# Reading a nanobody interface on a PD-(D/E)XK endonuclease-like protein

The starting design was a 122-residue nanobody modelled against a PD-(D/E)XK endonuclease-like domain-containing protein from Rhodobacterales. All structures and binding outcomes here were computed, not measured.

Target sequence: MQKFSAHFDYETAARARGHRHIAGVDEVGRGPLAGPVTAAAVTRSLPDWTFRPAPLLPREVVALSPSDLGGAKSLPGEPPSPDAAVRARGTALHLLLERLPSLDRADWQGQAAALIPDPVLAADVLAEARAVLDDPTLGFLFAPDTLAEVAVTGLWLGRPVTGSIDRLIVTPDRVLIVDYKSNAVIPPDPASVPEGILRQLGAYAQVLGQIYPDRRIETAVLWTRAPWFMSLPPGIVRGALSRATIPRATIP

Starting nanobody: EVQLVESGGGLVQPGGSLTLSCAASGFTFSDSAMAWYRQAPGKKRELVAGIFRNGYKNYADSVKGRFTISRDNAKNSVYLQMNSLRAEDTAVYYCAARSNSADGFGGGDGYWGQGTLVTVSS

Predicted complex (target, then binder):
């Protein structure tokens, strides 16, 4: 009774209309319960500090994605821009880390093959996913009461922000936001984390702070290649977010 | 008390080799991520090489194939073997460590050594 489900928090665009939250711009369309949700202008009353109630019809402003706030996403030892193969590998890894923890280990290979058609890629990505999921120091991330692929909506500087959090852990006194990164070059120090990653987590922290105003909001990167869990100091992610410039976009 | 003590810096000619060492104490070394950073005068500190607890290594593009990071958990030490040195490798080299927290909801602590100077000059 005390614990309302975090399921309620990430299903705002699901068919369950009572699951919407606080400062979001609700999705107009509907996806599967377990799928990611792109925010749209189906609205609830929002705090009126920066904008008018969003219309139920056309949007006035395109929602920002935390992953698109600029800044580098990799260190200099990586290729300057990830190519399509690198992105596909990262997407495949995220999918396995979303889906495999709820399955028996005996089913992991079959599920990976079903989800990743290229068998060479599937084997490669499954090996990395196993290294993460079998690491005894990371078990807390994948415990049954943790949440995967959580859709969130909120406001930042008067703009709607929508995105999907890879892993979210909610306790009575704090919220931990975890983003998976499959970068080949891993900083061992939060001060060396690429700016674009810091901005992404800063944006998620802002949104989650609006949803859970009475809880400590913490952010971390899981560097999957090591694997290495890296907590980020709040000042670093706030600083990075404050340096972001917001593209102006208006729906005609 | 965490201590990181670098040694092995000095003057070397271009094309030469040098081995840096970092002795660590005051934390569980085998659970840590270790790294070498460098800072040339007037430039930002940059990652040179990192090594994680399971042996995963990464290198800055500018040093790949020339530098090798390694660790010896029995001696609580991390090493940087630097081969084929160039003038642009001249910098103060810093050992860095990240320890882990016990419960996974906190951050691990970061620590820096005092640095050791490497000068590559004819």
């Amino acid at each position: 009774m005390q614990k309302f489900s975090a399921h309620f928090d990430y299903e705002t665009a699901a068919r369950a209309r009572g699951h919407r939250h606080i400062a979001g711009v609700d999705e107009v369309g509907r996806g599967p319960l377990a799928g990611p949700v792109t925010a749209a202008a189906v609205t609830r009353s929002l705090p009126d500090w920066t904008f008018r109630p969003a219309p139920l019809l056309p949007r006035e402003v395109v929602a920002l994605s935390p992953s698109d706030l600029g800044g580098a996403k990799s260190l200099p030892g990586e290729p300057p821009s990830p190519d399509a193969a690198v992105r596909a590998r990262g997407t495949a890894l995220h999918l396995l880390l979303e889906r495999l923890p709820s399955l028996d280990r005996a089913d992991w290979q079959g599920q990976a093959a079903a989800l990743i058609p290229d068998p060479v890629l599937a084997a490669d990505v499954l090996a990395e996913a196993r290294a993460v999921l079998d690491d005894p120091t990371l078990g807390f991330l994948f415990a049954p009461d943790t949440l995967a692929e959580v859709a969130v909506t909120g406001l930042w500087l008067g703009r709607p922000v929508t995105g999907s959090i890879d892993r979210l852990i909610v306790t009575p006194d704090r919220v931990l936001i975890v983003d998976y990164k499959s970068n080949a070059v891993i900083p061992p120090d939060p001060a060396s984390v690429p700016e674009g990653i810091l901005r992404q987590l800063g944006a998620y922290a802002q949104v989650l702070g609006q949803i859970y105003p009475d809880r400590r909001i913490e952010t971390a990167v899981l560097w999957t290649r090591a694997p290495w869990f890296m907590s980020l100091p709040p000042g670093i992610v706030r600083g990075a977010l404050s340096r972001a410039t917001i593209p102006r976009a208006t729906i005609p | 008390e965490v201590q990181l003590v670098e040694s092995g810096g000095g003057l070397v000619q271009p094309g030469g080799s040098l081995t840096l060492s970092c002795a660590a104490s005051g934390f569980t070394f085998s659970d840590s991520a270790m790294a070498w950073y460098r800072q040339a005068p007037g430039k930002k500190r940059e990652l040179v090489a990192g090594i994680f607890r399971n042996g995963y290594k990464n290198y800055a593009d500018s040093v790949k194939g020339r530098f090798t990071i390694s660790r010896d958990n029995a001696k609580n030490s991390v090493y940087l073997q630097m081969n084929s040195l160039r003038a642009e490798d001249t910098a103060v080299y810093y050992c860095a460590a990240r320890s882990n927290s016990a419960d996974g909801f906190g951050g691990g602590d970061g620590y820096w050594g005092q640095g050791t100077l490497v000068t590559v000059s004819s």

Residues are numbered sequentially along each chain, not by an antibody scheme.

The nanobody sat largely on its CDR2 loop. Its Phe52 lay against target Ile186, Ala226 and Trp228, its Arg53 paired with target Asp135, and its Asn54, Tyr56 and Asn58 hydrogen-bonded to the target backbone. Binder Ala35, Tyr37 and Leu47 gathered around target Pro188, while Ala33 in CDR1 and Asn100 in CDR3 met target Trp228.

Each step was made on, and compared with, the best design so far, called the baseline.

## Step 1: F52L + R53Y

F52L + R53Y was a predicted loss for binding. Binder Phe52 had rested on a nonpolar patch, and Arg53 had bonded to target Asp135 and Thr137. The variant could not be placed reliably. Losing either the ring or the positive charge might explain this.

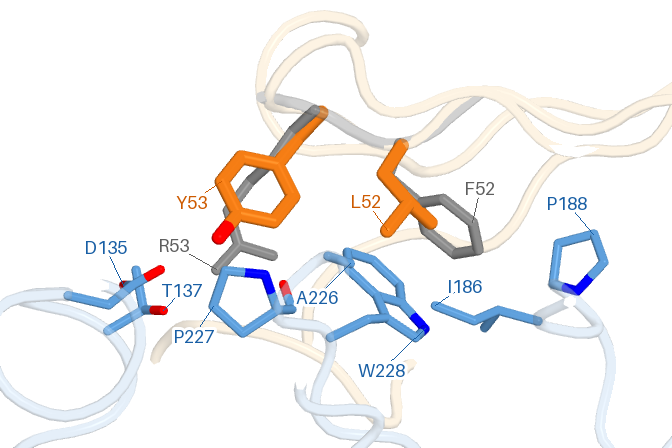
F52L and R53Y laid onto the baseline pose near target Asp135, Ile186 and Trp228, with old side chains gray, new ones orange and target residues blue. The close-ups each come from a single predicted structure, whose polar contacts are dashed; only those that persist from model to model count as bonds in the text.

## Step 2: Y56F + G107L

Carrying Y56F + G107L, the nanobody was predicted to bind more weakly than the baseline. Binder Tyr56 had hydrogen-bonded to the backbone of target Ala184, and Gly107 had grazed target Ser231. No dependable pose emerged, leaving the missing hydroxyl and the bulkier CDR3 as possible causes.

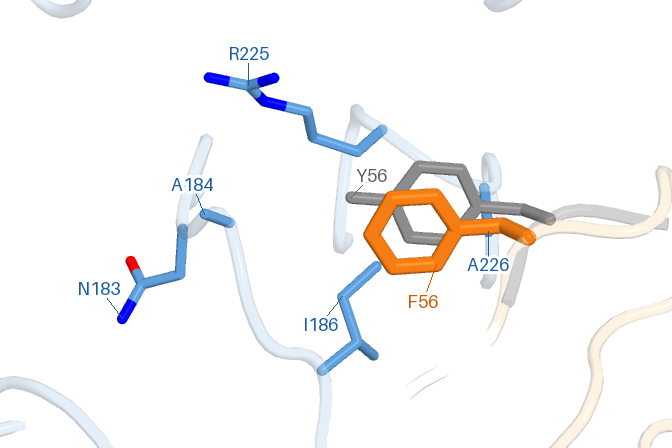
Y56F beside target Ala184, Ile186, Arg225 and Ala226.

## Step 3: N58E + R98G

Under N58E + R98G, computed affinity moved downward. Binder Asn58 had bonded to the backbone of target Ile186, while Arg98 had leaned on target Asp189 and Pro190. The variant's placement was uncertain. Glutamate lacks the amide's hydrogen-bond donor and glycine has no side chain, so both contacts may have suffered.

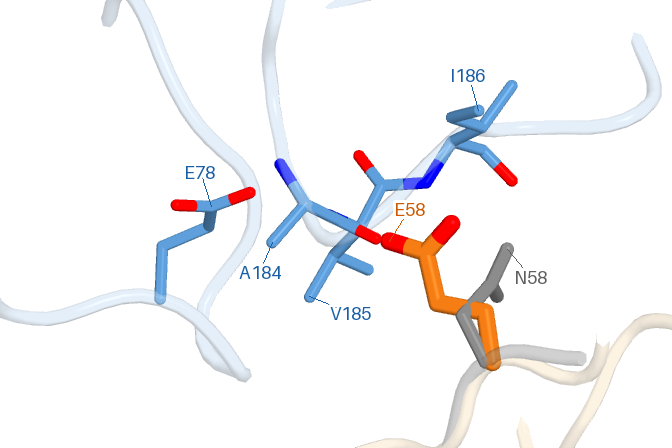
N58E laid onto the baseline pose near target Ala184, Val185 and Ile186.

## Step 4: F52Y + Y59D + N100D

For the F52Y + Y59D + N100D variant, predicted affinity fell. Binder Phe52 and Asn100 had both contacted target Trp228, and Tyr59 had brushed target Val185. The new contacts were unresolved, but a hydroxyl and two carboxylates could be costly to bury against these largely nonpolar residues.

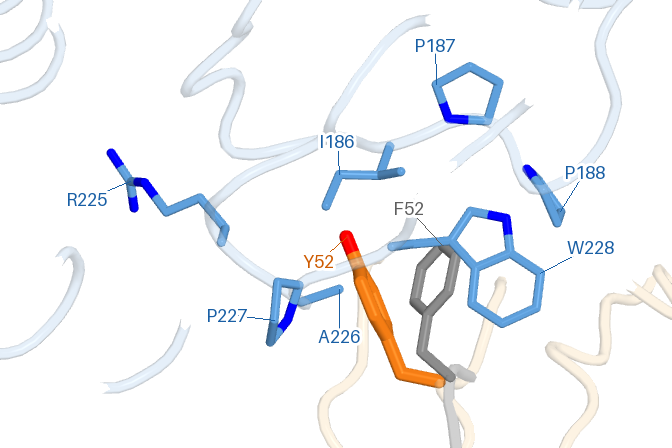
F52Y laid onto the baseline pose among target Ile186, Ala226 and Trp228.

## Step 5: D31G + F52Y

D31G + F52Y made the nanobody bind worse in the prediction. Binder Asp31 had only skimmed target Trp228, whereas Phe52 had been packed against it. That makes the added hydroxyl the likelier cause, though there was no trustworthy pose and glycine could also have loosened CDR1.

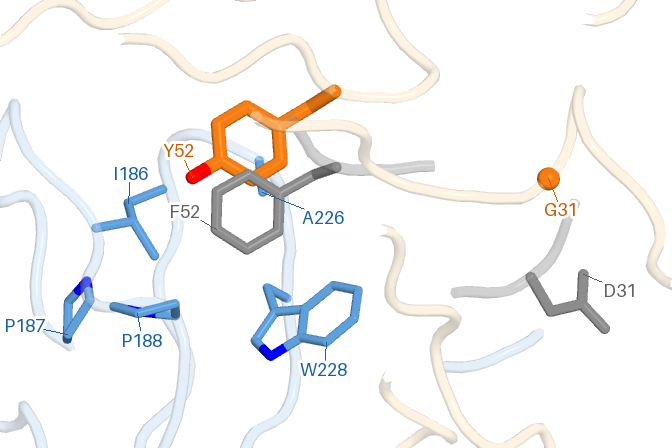
D31G and F52Y with target Ile186, Ala226 and Trp228.

## Step 6: F52Y + F105W

F52Y + F105W was a loss for modelled binding. Binder Phe105 had lain against target Ile169, Arg174 and Leu176, and with both aromatic side chains enlarged the nanobody found no convincing position. Tyr52 had now appeared in three losing combinations, which suggested, without isolating it, that its hydroxyl suited the nonpolar patch poorly.

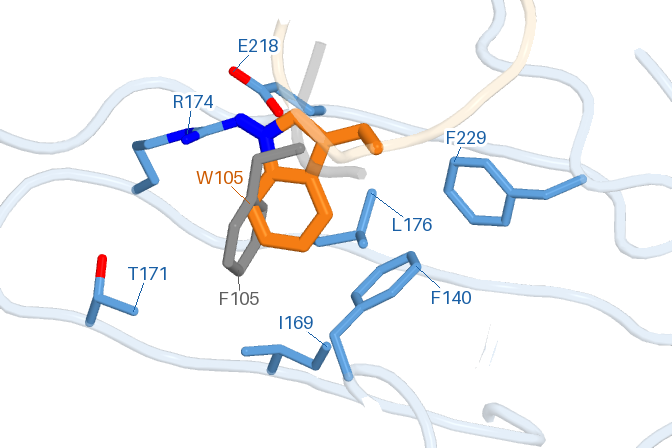
F105W near target Ile169, Arg174 and Leu176.

## Step 7: Y56V + G104W + F105M

With Y56V + G104W + F105M, the nanobody was expected to be a weaker binder than the baseline. Valine lacks the reach and hydroxyl that binder Tyr56 had used at target Ala184. Tryptophan added bulk where Gly104 had just reached target Phe140, Leu176 and Phe229, and methionine replaced the neighboring ring. No reliable pose indicated which mattered.

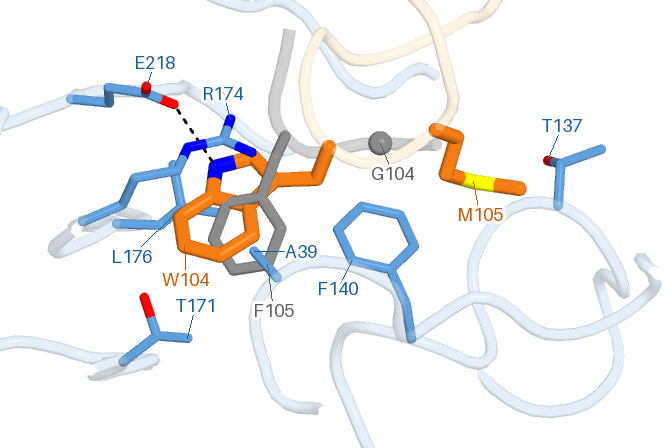
G104W and F105M near target Phe140, Arg174 and Leu176.

## Step 8: A35W + F52I

Under A35W + F52I, predicted affinity moved downward. Binder Ala35 had already touched target Pro188, so tryptophan may have been too large, and isoleucine could not supply the flat face of Phe52. The variant's position remained unsettled.

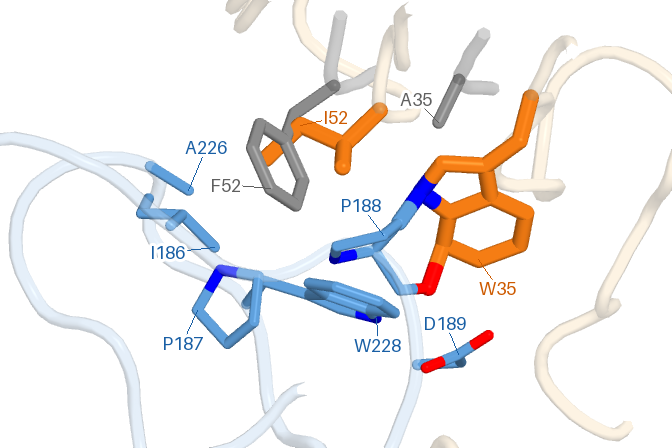
A35W and F52I with target Ile186, Pro188 and Trp228.

## Step 9: D31N + D103V

For the D31N + D103V variant, computed affinity rose, and it replaced the starting design as the baseline. Binder Asn31 grazed target Trp228 as aspartate had. Val103 held no consistent contact, whereas Asp103 had brushed target Arg174, and binder Arg98 lost its packing on target Pro190. These contacts do not explain the gain. Shedding two negative charges may have helped at a site containing target Asp135 and Asp189.

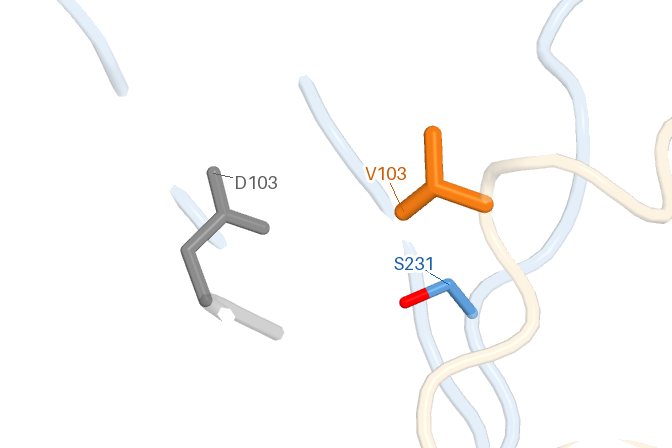
D103V near target Ser231, with the old binder laid onto the new pose.

## Step 10: N100I + F105E

N100I + F105E made predicted binding far worse. In the new baseline, binder Asn100 rested on target Trp228, while Phe105 no longer had a persistent partner. The variant could not be positioned with confidence. Branched, nonpolar isoleucine may have fitted poorly, or the added negative charge may have been unfavorable.

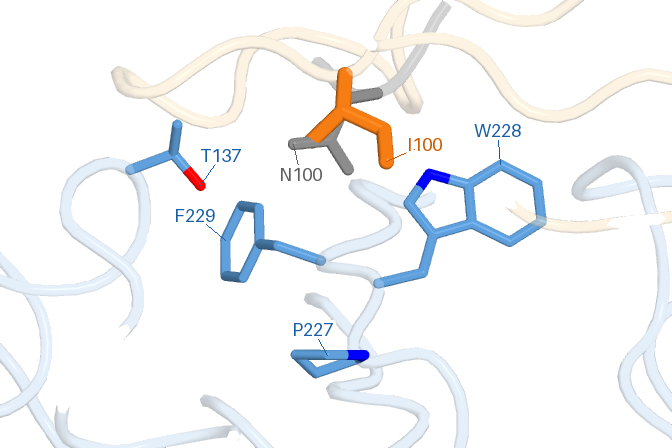
N100I beside target Thr137, Trp228 and Phe229.

## Step 11: R98A + S99R

R98A + S99R was a large predicted loss for binding. Binder Arg98 had packed against target Pro188 and formed a salt bridge with Asp189, while Ser99 lay at the edge of target Trp228. No credible pose resulted. Adjacent side chains often point different ways, so shifting the arginine by one position probably could not preserve the bridge.

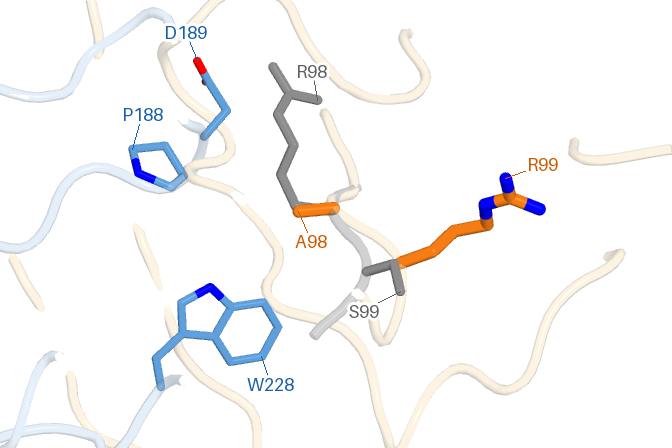
R98A and S99R laid onto the baseline pose near target Pro188, Asp189 and Trp228.

## Step 12: N31M + F52L

Carrying N31M + F52L, the nanobody was predicted to be a much weaker binder than the baseline. Binder Asn31 had been peripheral, while Phe52 still spanned target Ile186, Ala226 and Trp228. The new arrangement was uncertain, but another loss with an aliphatic residue at 52 suggested that the ring's shape mattered beyond its hydrophobicity.

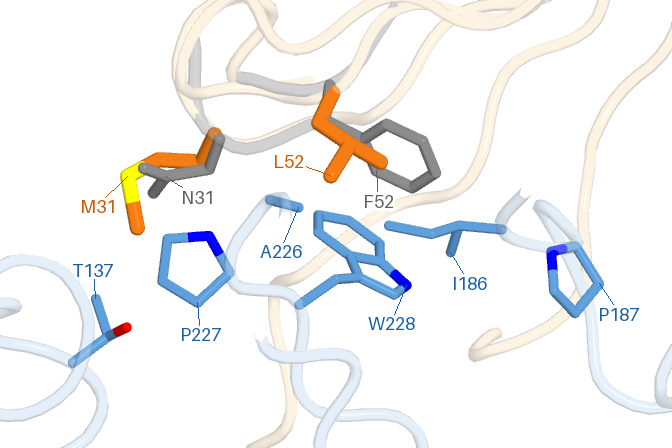
N31M and F52L laid onto the baseline pose near target Ile186, Ala226 and Trp228.

## Step 13: R53Y + S99Y + V103L

Under R53Y + S99Y + V103L, modelled affinity moved sharply downward. Binder Ser99 and Val103 had made little or no contact, whereas Arg53 had engaged target Asp135 and Thr137. The variant had no well-defined placement. Tyrosine cannot form that salt bridge, a plausible cause, although bulk at 99 may have contributed.

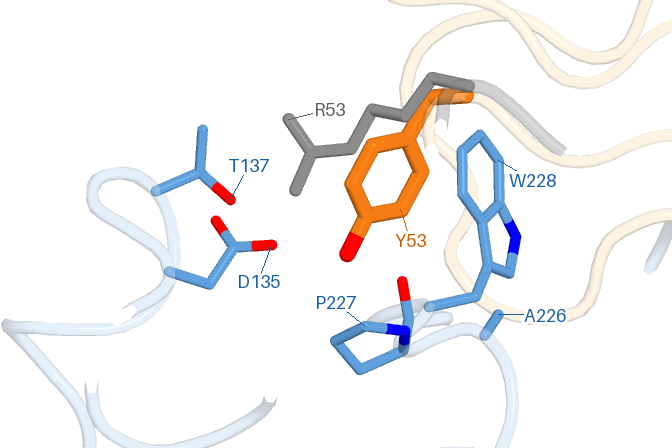
R53Y laid onto the baseline pose near target Asp135, Thr137 and Trp228.

## Step 14: A33F + R53K + N100Q

For the A33F + R53K + N100Q variant, predicted affinity rose greatly, and all three substitutions joined the baseline. Binder Ala33 had touched only target Trp228, but Phe33 reached Pro188 as well. Lys53 kept the salt bridge to target Asp135, giving up Thr137 and resting on Trp228. Gln100, one methylene longer than asparagine, retained target Trp228, packed against Phe229, and hydrogen-bonded to Thr137 and the Phe229 backbone.

Elsewhere, binder Asn58 gained a hydrogen bond to the backbone of target Ala184, while binder Tyr37, Asn54 and Lys64 each lost theirs to the target. Fuller packing and bonding around Trp228 probably outweighed those losses, though no single substitution can take the credit.

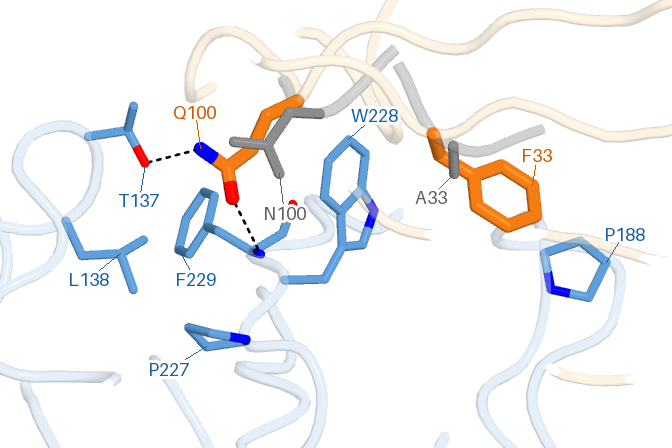
A33F and N100Q with target Thr137, Pro188, Trp228 and Phe229.

## Step 15: Y56F + G106K

Y56F + G106K made the nanobody bind worse in the model. Binder Phe56 still lay against target Ile186, Arg225 and Ala226 but lost the hydrogen bond to Ala184. Lys106 found no lasting partner where glycine had skimmed target Ser231 to Pro233. Binder Asn58 and Ser101 also lost bonds to the target backbone, although Lys53 gained one to Thr137. As in step 2, the hydroxyl was implicated but not tested alone.

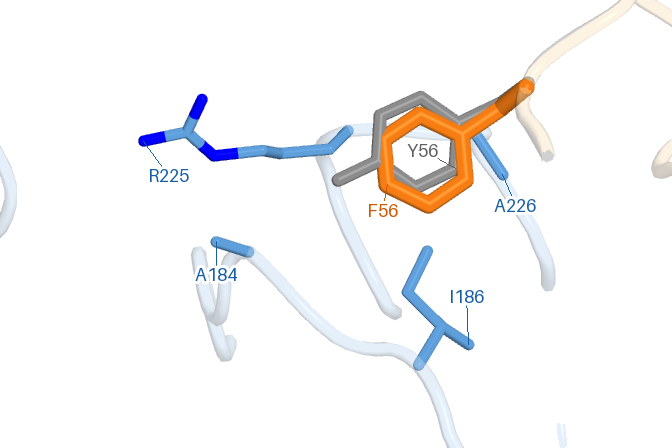
Y56F near target Ala184, Ile186, Arg225 and Ala226, with the old binder laid onto the new pose.

## Step 16: S99E + G110K

S99E + G110K was a predicted gain for binding, and both were carried forward. Binder Glu99, like serine, only grazed target Trp228. Lys110 formed a salt bridge with target Asp189 where glycine had made no stable contact. That charge pair is the likelier explanation, though a contribution from Glu99 cannot be excluded.

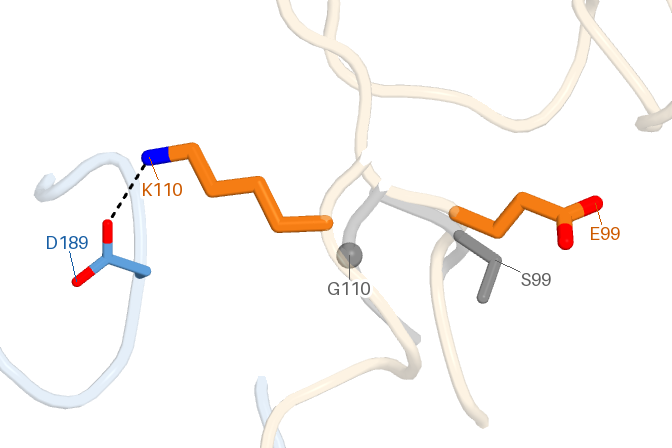
S99E and G110K with target Asp189.

## Step 17: K53M + Y56E + S101R

With K53M + Y56E + S101R, the nanobody was expected to bind far more weakly than the baseline. It adopted a different pose, with Met53 on target Ala88, Glu56 on target Pro117, and Arg101 bonded to target Ser65 and Asp68. Binder Ser101 had made only glancing contacts, so removing the Lys53 salt bridge and the Tyr56 ring plausibly cost the nanobody its original site.

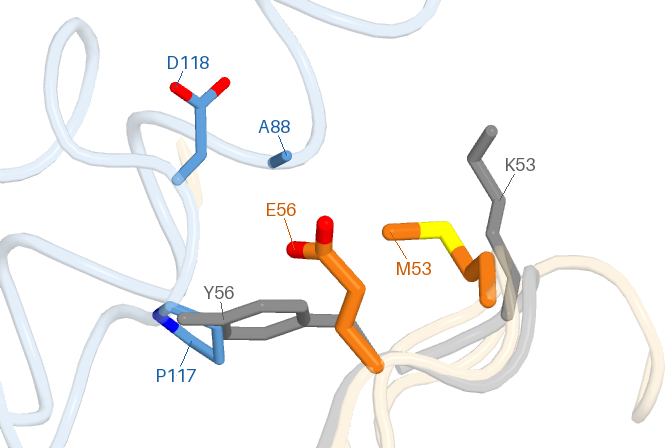
K53M and Y56E near target Ala88, Pro117 and Asp118, with the old binder laid onto the new pose.

## What this target wants from a binder

The best design came from step 16 and carried D31N + A33F + R53K + S99E + N100Q + D103V + G110K. It had a confidently modelled interface and was predicted to bind far better than the start.

Final nanobody: EVQLVESGGGLVQPGGSLTLSCAASGFTFSNSFMAWYRQAPGKKRELVAGIFKNGYKNYADSVKGRFTISRDNAKNSVYLQMNSLRAEDTAVYYCAAREQSAVGFGGGDKYWGQGTLVTVSS

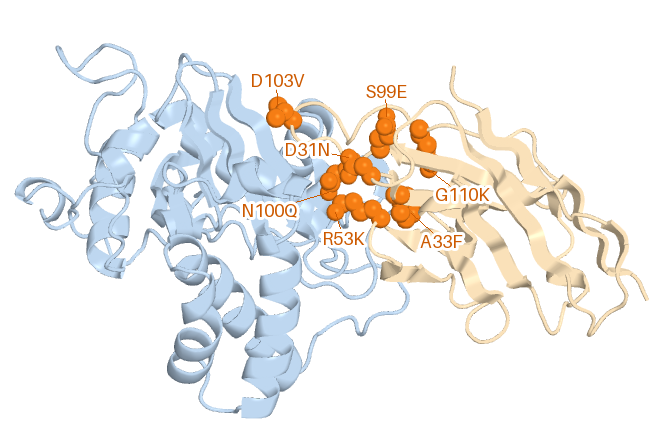
The final complex, with the target pale blue, the binder pale orange and side chains that differ from the start as orange spheres.

The predictions favor aromatic packing across target Ile186, Pro188, Ala226 and Trp228, supplied by binder Phe33 and Phe52 with support from Leu47. Around this core they favor side chains that hydrogen-bond to the target backbone: binder Tyr56 to Ala184, Asn58 to Ala184 and Ile186, and Gln100 to Phe229. They also favor positive charges facing the target's aspartates, with binder Lys53 at Asp135, and Arg98 and Lys110 at Asp189.

Because substitutions always came in groups, the warnings are inferences. The predictions disfavored designs that replaced binder Phe52, even with tyrosine, removed the Tyr56 hydroxyl, lost the positive charge at 53 or 98, or gave up the amide at 58 or 100.